Q: The target is a tetratricopeptide repeat protein from Bradyrhizobium.

Target sequence: MSPVDPQTFTALTEIGFALIELRRFDEAIIAAKKAQRVNPCYPGPYRCLASAFAHLGRDAEAREAAARMLEIDPAFTISAWIARSQLSKTAKLMIEGFRNAGLTE

Starting nanobody, numbered sequentially along the chain: DVQLVESGGGLVQAGGSLRLSCAASGFTVNDYHMYWGRQAPGKGREWVSFILGGGDYTAYASSVKGRFTISRDNAKNTLYLQMNNLKPEDTALYYCAKLDIDGKSDYDSWGQGTQVTVSS

A model of the two together, with the target as the first chain:
């Protein structure tokens, strides 16, 4: 068995963000769920799920993912995430999804 | 068996260029999301660049954007990282990885890496 790269969940999370910006929301959900299995305490995949579910009109699931994300990162705001995100300049659909999932500016 | 073999590393002066290769066997590179990661001395591992399977979408970490280019040659089943305008902070072990997002293999795979050392 090959060792798992301990940072694979970060790559999967960034790929999920990219898939959202390409409007490939179902694929983004798959990537995010894999990242959750690798590290369930990393908040990025929950952000990806919240945004992707919101864009698909699956509002209950979007709000649940947002709530789980806030359990991990209670200080999260959309503006703080924009300031720290490596992809923030191109993350237009991610941010729209965050708002639609009920996350705070 | 899935195997990823990185090559092309070495010692280079700041401002110089290197092209890394990741020769893949046991799977078709174009079918998977692929990425380059690196681990610098005294630092954690970080992703550098990825290319989505089945298409031309690429992305880069902010520290390398505009200097590095990821690409894929499907005929050679090989992933590349062109690194230009290298800086001492780019010194790291560089590795490529194959991601199993759709459950088409049992495990993600990565190579042993190739060392890049940038002297000032």
């Amino acid at each position: 068995m090959s060792p798992v790269d301990p940072q694979t969940f970060t790559a999967l999370t960034e790929i999920g963000f990219a898939l959202i910006e390409l409007r490939r929301f179902d694929e983004a959900i798959i990537a995010a769920k894999k990242a959750q299995r690798v590290n369930p305490c990393y908040p990025g995949p929950y952000r990806c799920l919240a945004s992707a579910f919101a864009h698909l009109g699956r509002d209950a699931e979007a709000r649940e993912a947002a709530a789980r994300m806030l359990e991990i990162d209670p200080a999260f705001t959309i503006s703080a995430w924009i300031a720290r995100s490596q992809l923030s300049k191109t993350a237009k659909l991610m941010i729209e999804g965050f708002r639609n999932a009920g996350l705070t500016e | 068996d899935v195997q990823l073999v990185e090559s092309g590393g070495g010692l280079v002066q700041a401002g110089g260029s290197l092209r890394l290769s990741c020769a893949a066997s046991g799977f078709t590179v174009n079918d998977y999301h692929m990425y380059w990661g690196r681990q610098a001395p005294g630092k954690g591992r970080e992703w550098v660049s990825f290319i989505l399977g089945g298409g031309d979408y690429t992305a880069y970490a902010s520290s390398v954007k505009g200097r590095f280019t990821i690409s894929r040659d499907n005929a050679k089943n090989t992933l590349y990282l062109q690194m230009n305008n290298l800086k001492p902070e780019d010194t790291a072990l560089y590795y490529c990885a194959k991601l199993d997002i759709d459950g088409k293999s049992d495990y993600d795979s990565w190579g042993q890496g190739t060392q890049v050392t940038v002297s000032s």

A: All structures and binding changes discussed here are computed predictions, not laboratory measurements.

Q: What does Y57M do to the starting nanobody?

A: Y57, in the binder's CDR2 loop, rests against target A18 and L22. With methionine there, computed binding goes down sharply, and no reliable bound arrangement emerges. A flexible chain may cover this hydrophobic stretch of helix less well than a flat ring. The starting sequence remains the working design.

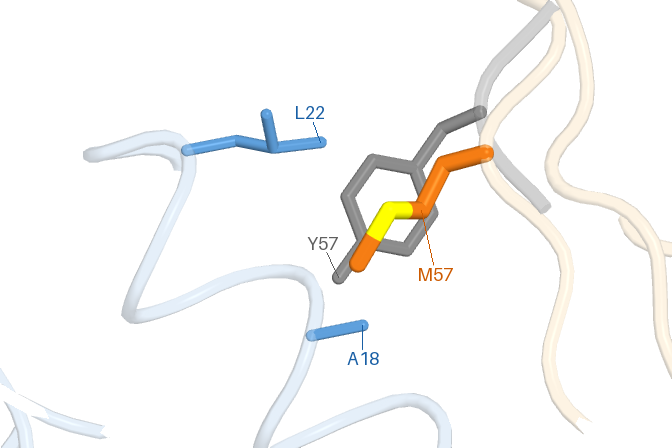
Y57M beside target A18 and L22, with the old side chain gray, the new one orange and target residues blue. In every panel, a dashed line is a polar contact in that particular model; the description keeps to bonds found in a majority of the models.

Q: What about I101Y, in CDR3?

A: The isoleucine lies against target A31. Computed binding goes down, so the mutation is left behind. The variant's placement is uncertain, but tyrosine could be too bulky for a spot so close to the target helix.

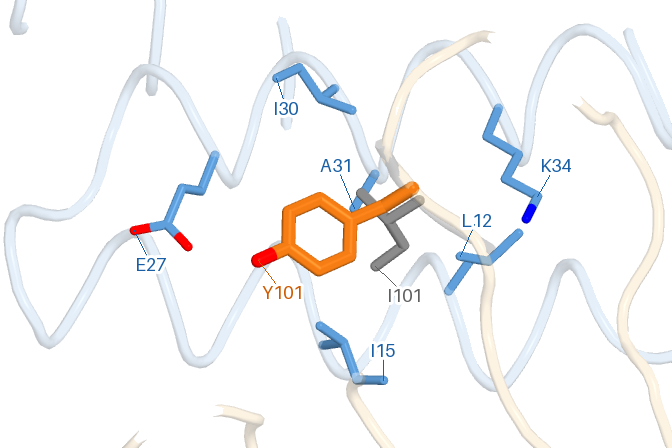
I101Y with target L12, I15, E27, I30, A31 and K34.

Q: And the combination Y35R/F50I/I101Y?

A: Besides changing the contact with target A31, this replaces CDR1's Y35, which hydrogen-bonds to target D5 and touches A11, and CDR2's F50, which covers target E14, I15 and A18. Computed binding goes down a long way, with no dependable structure. The drop exceeds that of I101Y alone, suggesting that replacing one or both aromatic rings adds to the cost.

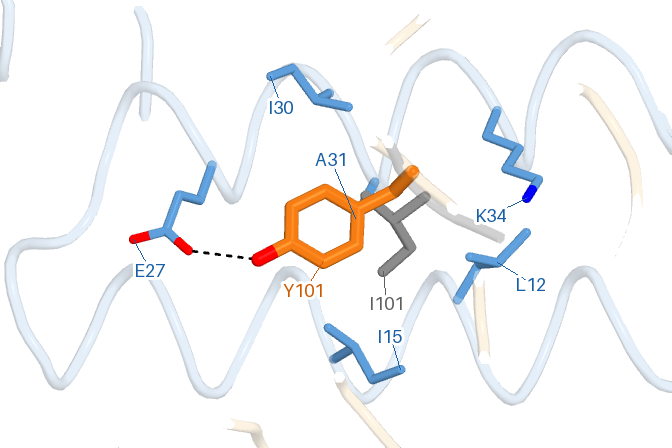
I101Y in the triple variant, near target I30, A31 and K34.

Q: How does L52Y/L99V/D100E fare?

A: L52 in CDR2 touches target I15. In CDR3, L99 meets target L12, and D100 has a backbone hydrogen bond with target K34. Computed binding goes down, and the new contacts cannot be trusted. Enlarging one leucine and shortening the other might spoil the hydrophobic fit, though the three effects cannot be separated.

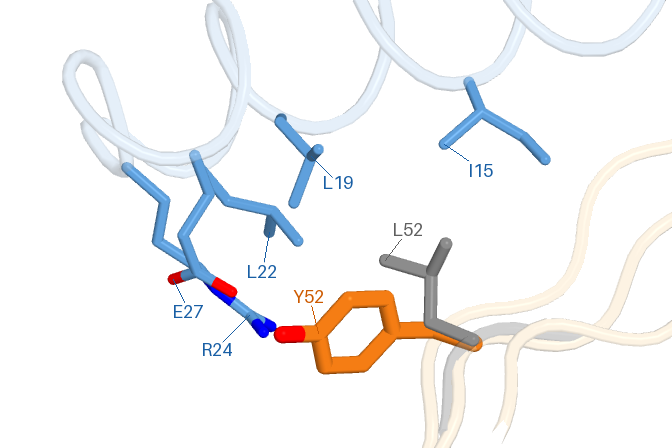
L52Y overlaid on the working design's pose, with target I15, L19, L22, R24 and E27.

Q: What happens with Y57F?

A: This keeps the ring that meets target A18 and L22 and removes only its hydroxyl. Computed binding goes down, though less than with methionine, and the complex is poorly defined. The ring probably supplies part of tyrosine's value. The contacts do not explain why the hydroxyl matters.

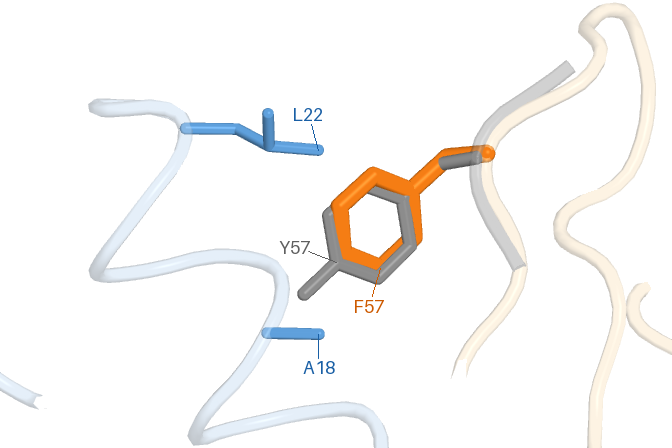
Y57F next to target A18 and L22.

Q: What about G55I, in the same loop?

A: The glycine has no lasting contact with the target. With isoleucine, computed binding goes up greatly, and G55I joins the working design. The new side chain only brushes target L22 and R24. It may extend the hydrophobic patch or restrict a flexible CDR2, but such light contact does not by itself explain so large a gain.

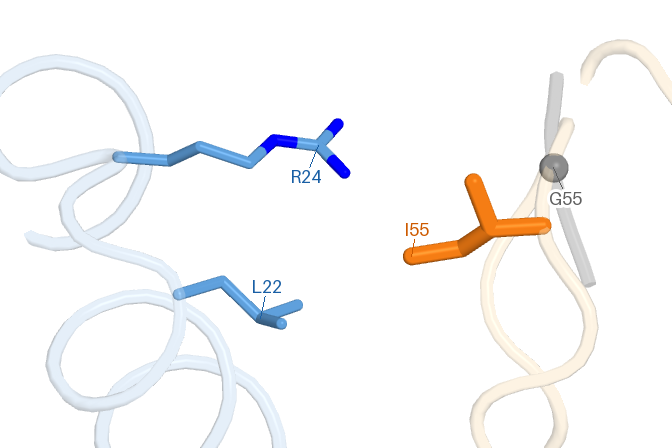
G55I with target L22 and R24.

Q: With that in place, what does Y35Q/F50R/I101P do?

A: Binder Y35 now hydrogen-bonds to target D5 and T8 and touches A11. Binder F50 spans target E14, I15 and A18, while I101 meets target A31. Computed binding goes down steeply, leaving no credible pose. Arginine brings charge to a largely nonpolar patch and proline constrains the CDR3 backbone, so either could contribute.

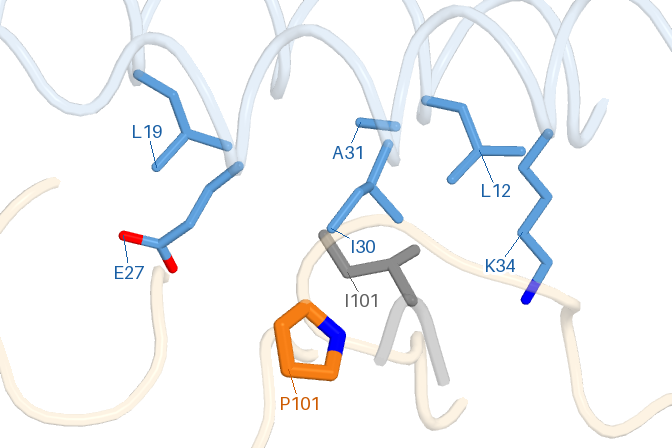
I101P superimposed on the working design's pose, near target I30, A31 and K34.

Q: And H33E/Y57L/G103F?

A: H33 in CDR1 sits against target I15, Y57 against target A18 and L22, and G103 in CDR3 grazes target I30. Here computed binding goes down heavily, and the binder cannot be placed with confidence. Losing the tyrosine is a plausible cause, given the single mutations, and a carboxylate beside target I15 may also be unfavorable.

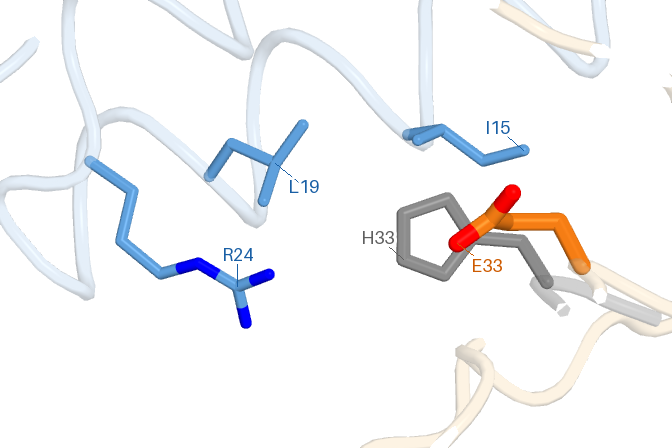
H33E with target I15, L19 and R24.

Q: What does G103S do alone?

A: It replaces the glycine that skims target I30 with a small polar residue. Computed binding is essentially unchanged, and the working design keeps glycine. The serine finds no steady partner, which suggests this position contributes little directly.

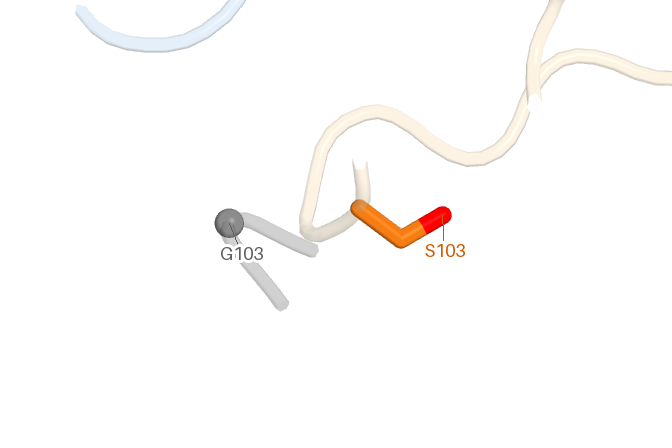
G103S, with the earlier binder laid onto the new pose and no target residue close enough to draw.

Q: How about F50A/I55Y/S109L?

A: F50 covers target E14, I15 and A18, I55 lightly meets target L22 and R24, and S109 in CDR3 has no regular contact. Computed binding goes down by a wide margin, without a trustworthy structure. Alanine would leave much of the phenylalanine's space empty, a likely cost, although the other mutations may share the blame.

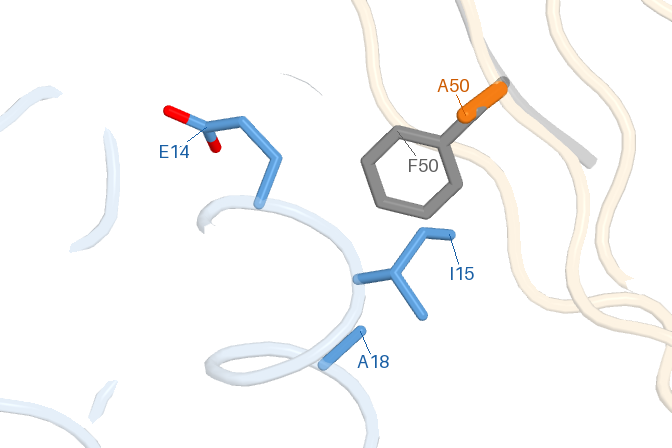
F50A facing target E14, I15 and A18.

Q: What comes of Y35K/F50P/Y57F?

A: These residues together reach target D5, T8 and A11, then E14, I15, A18 and L22 along the helix. Computed binding goes down sharply, and the geometry is uncertain. Y57F is already unfavorable alone, and proline may both remove packing and distort the binder's strand at position 50.

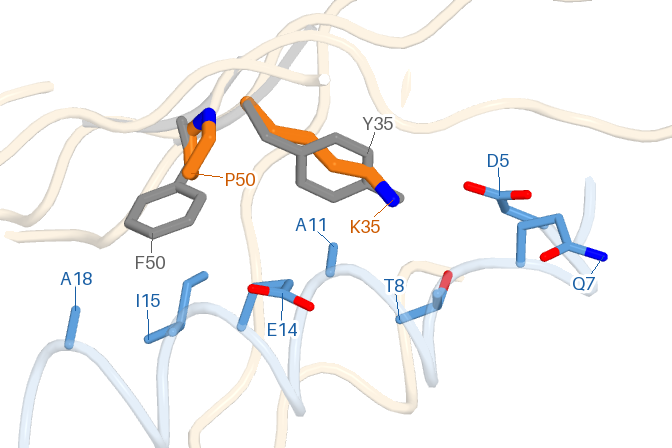
Y35K/F50P overlaid on the working design's pose, with target residues including D5, T8, A11, E14 and I15.

Q: What about I55S/Y57E/S105D?

A: I55 brushes target L22 and R24, Y57 lies on target A18 and L22, and S105 in CDR3 has no stable partner. Computed binding goes down. Binder E57 still touches target L22 and forms a salt bridge with K89, S55 keeps the light contacts, and D105 stays free. Binder L52 gains target L19, and G53 gains a backbone hydrogen bond with target R24. However, binder Y35, Y95 and W110 lose their packing against target A11, D5 and V4, respectively. The gains around CDR2 apparently do not repay the lost packing.

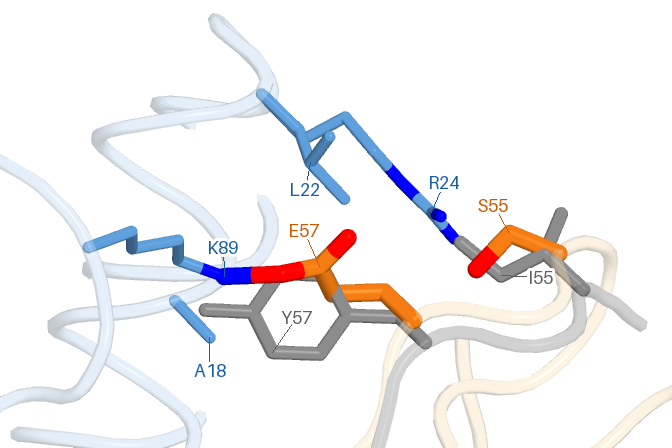
I55S/Y57E with target A18, L22, R24 and K89.

Q: How does Y35L/G53A/G103S fare?

A: Y35 hydrogen-bonds to target D5 and T8 and touches A11, G53 in CDR2 has no steady contact, and G103 grazes target I30. Computed binding goes up, and all three mutations enter the working design. Neither L35 nor A53 consistently touches the target, and framework Y95 loses its hydrogen bond and packing with target D5. Meanwhile, binder S103 just reaches target R37, and binder D106 gains a salt bridge to that arginine. This charge pair, or a stiffer CDR2, may outweigh the lost bonds. G103S is neutral alone, so one or both of the others probably matter, but neither is isolated.

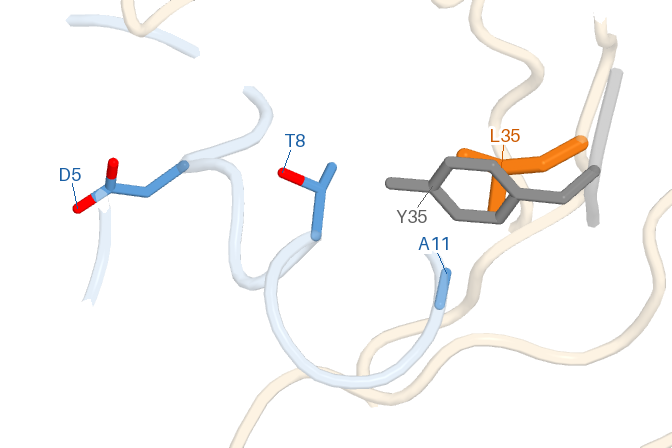
Y35L near target D5, T8 and A11.

Q: From there, what does H33Y/L35Y/Y107F do?

A: H33 touches target I15, while L35 and CDR3's Y107 have no persistent contacts. With this variant, computed binding goes down. Binder Y33 meets target I15 and L19 and hydrogen-bonds to E27, the restored Y35 regains target D5 and A11, and F107 stays unengaged. Binder L52, though, loses target I15. Perhaps the larger ring at 33 displaces it, but the contacts do not settle the cause.

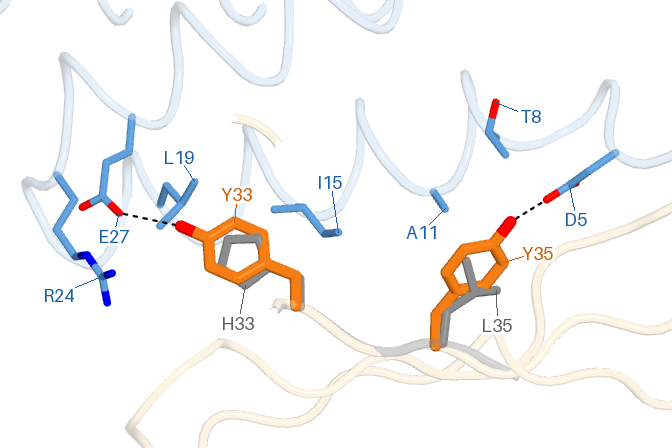
H33Y/L35Y with target residues including D5, A11, I15, L19 and E27.

Q: What about the charge reversal K104E?

A: K104, in CDR3, makes only glancing contact with target R37. Computed binding holds about level, so lysine stays. Glutamate might be expected to attract the arginine, but its contact is just as faint, probably too peripheral for the charge to count.

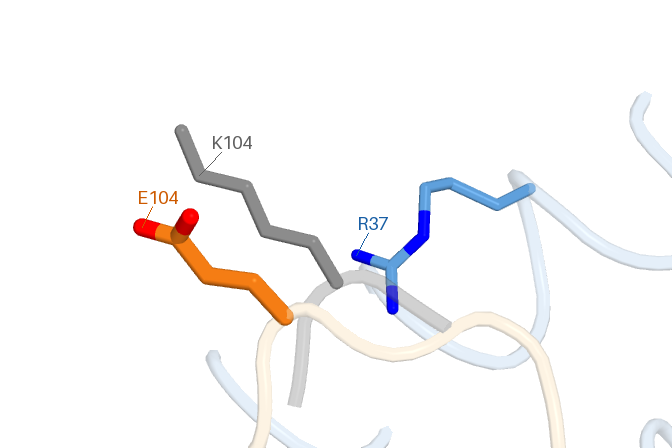
K104E beside target R37.

Q: And L52M?

A: L52 rests on target I15, as do binder H33 and F50. Computed binding goes down severely, and no convincing pose is found. Although methionine is also hydrophobic, leucine's compact, branched shape may be what fits here. That would agree with the decline of the variant containing L52Y.

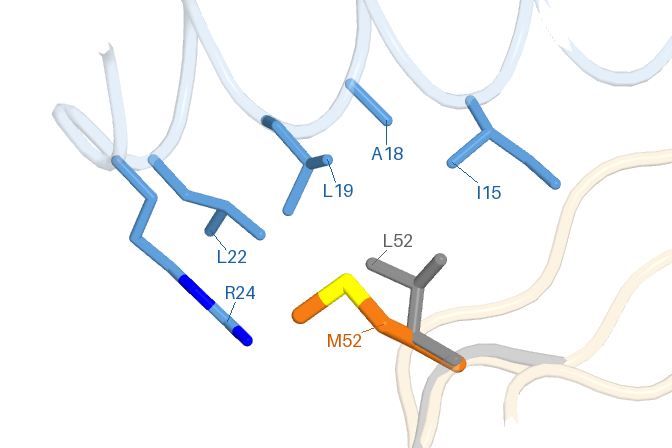
L52M placed on the working design's pose, with target I15, A18, L19, L22 and R24.

Q: Which design comes out best overall?

A: The one carrying Y35L/G53A/G55I/G103S. Its computed binding is far above that of the start, and its modelled interface is moderately confident.

Its sequence is: DVQLVESGGGLVQAGGSLRLSCAASGFTVNDYHMLWGRQAPGKGREWVSFILAGIDYTAYASSVKGRFTISRDNAKNTLYLQMNNLKPEDTALYYCAKLDIDSKSDYDSWGQGTQVTVSS

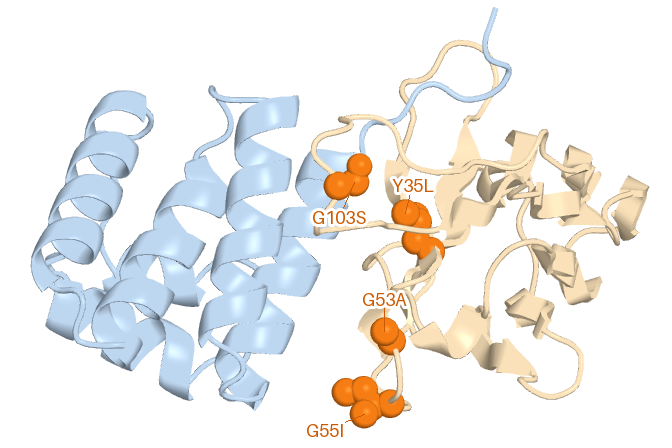
The whole final complex, with the target pale blue, the binder pale orange and side chains that differ from the start as orange spheres.

Q: What does this target want from a binder?

A: The predictions favor closely fitted cover for the target helix bearing E14, I15, A18 and L22. On the binder, that means histidine at 33, an aromatic ring at 50, leucine at 52 and tyrosine at 57, with isoleucine preferred to glycine at 55 on the rim. Framework R45, W47 and W110 extend the packing toward the target's N-terminal end.

On the neighboring target helix, they favor a branched aliphatic residue at binder 101 against target I30 and A31, a backbone hydrogen bond between binder D100 and target K34, and acidic residues at binder 106 and 108 paired with target R37 and K34. Binder positions 103 and 104 tolerate the polar swaps tried, and 35 can do without its hydrogen bonds, at least as leucine alongside A53 and S103.

The changes to avoid are methionine at binder 52 or 57, phenylalanine at 57 and tyrosine at 101. Replacing F50 also looks risky, though that evidence comes only from combined mutations. An added salt bridge or hydrogen bond does not ensure better predicted binding when existing packing is lost with it.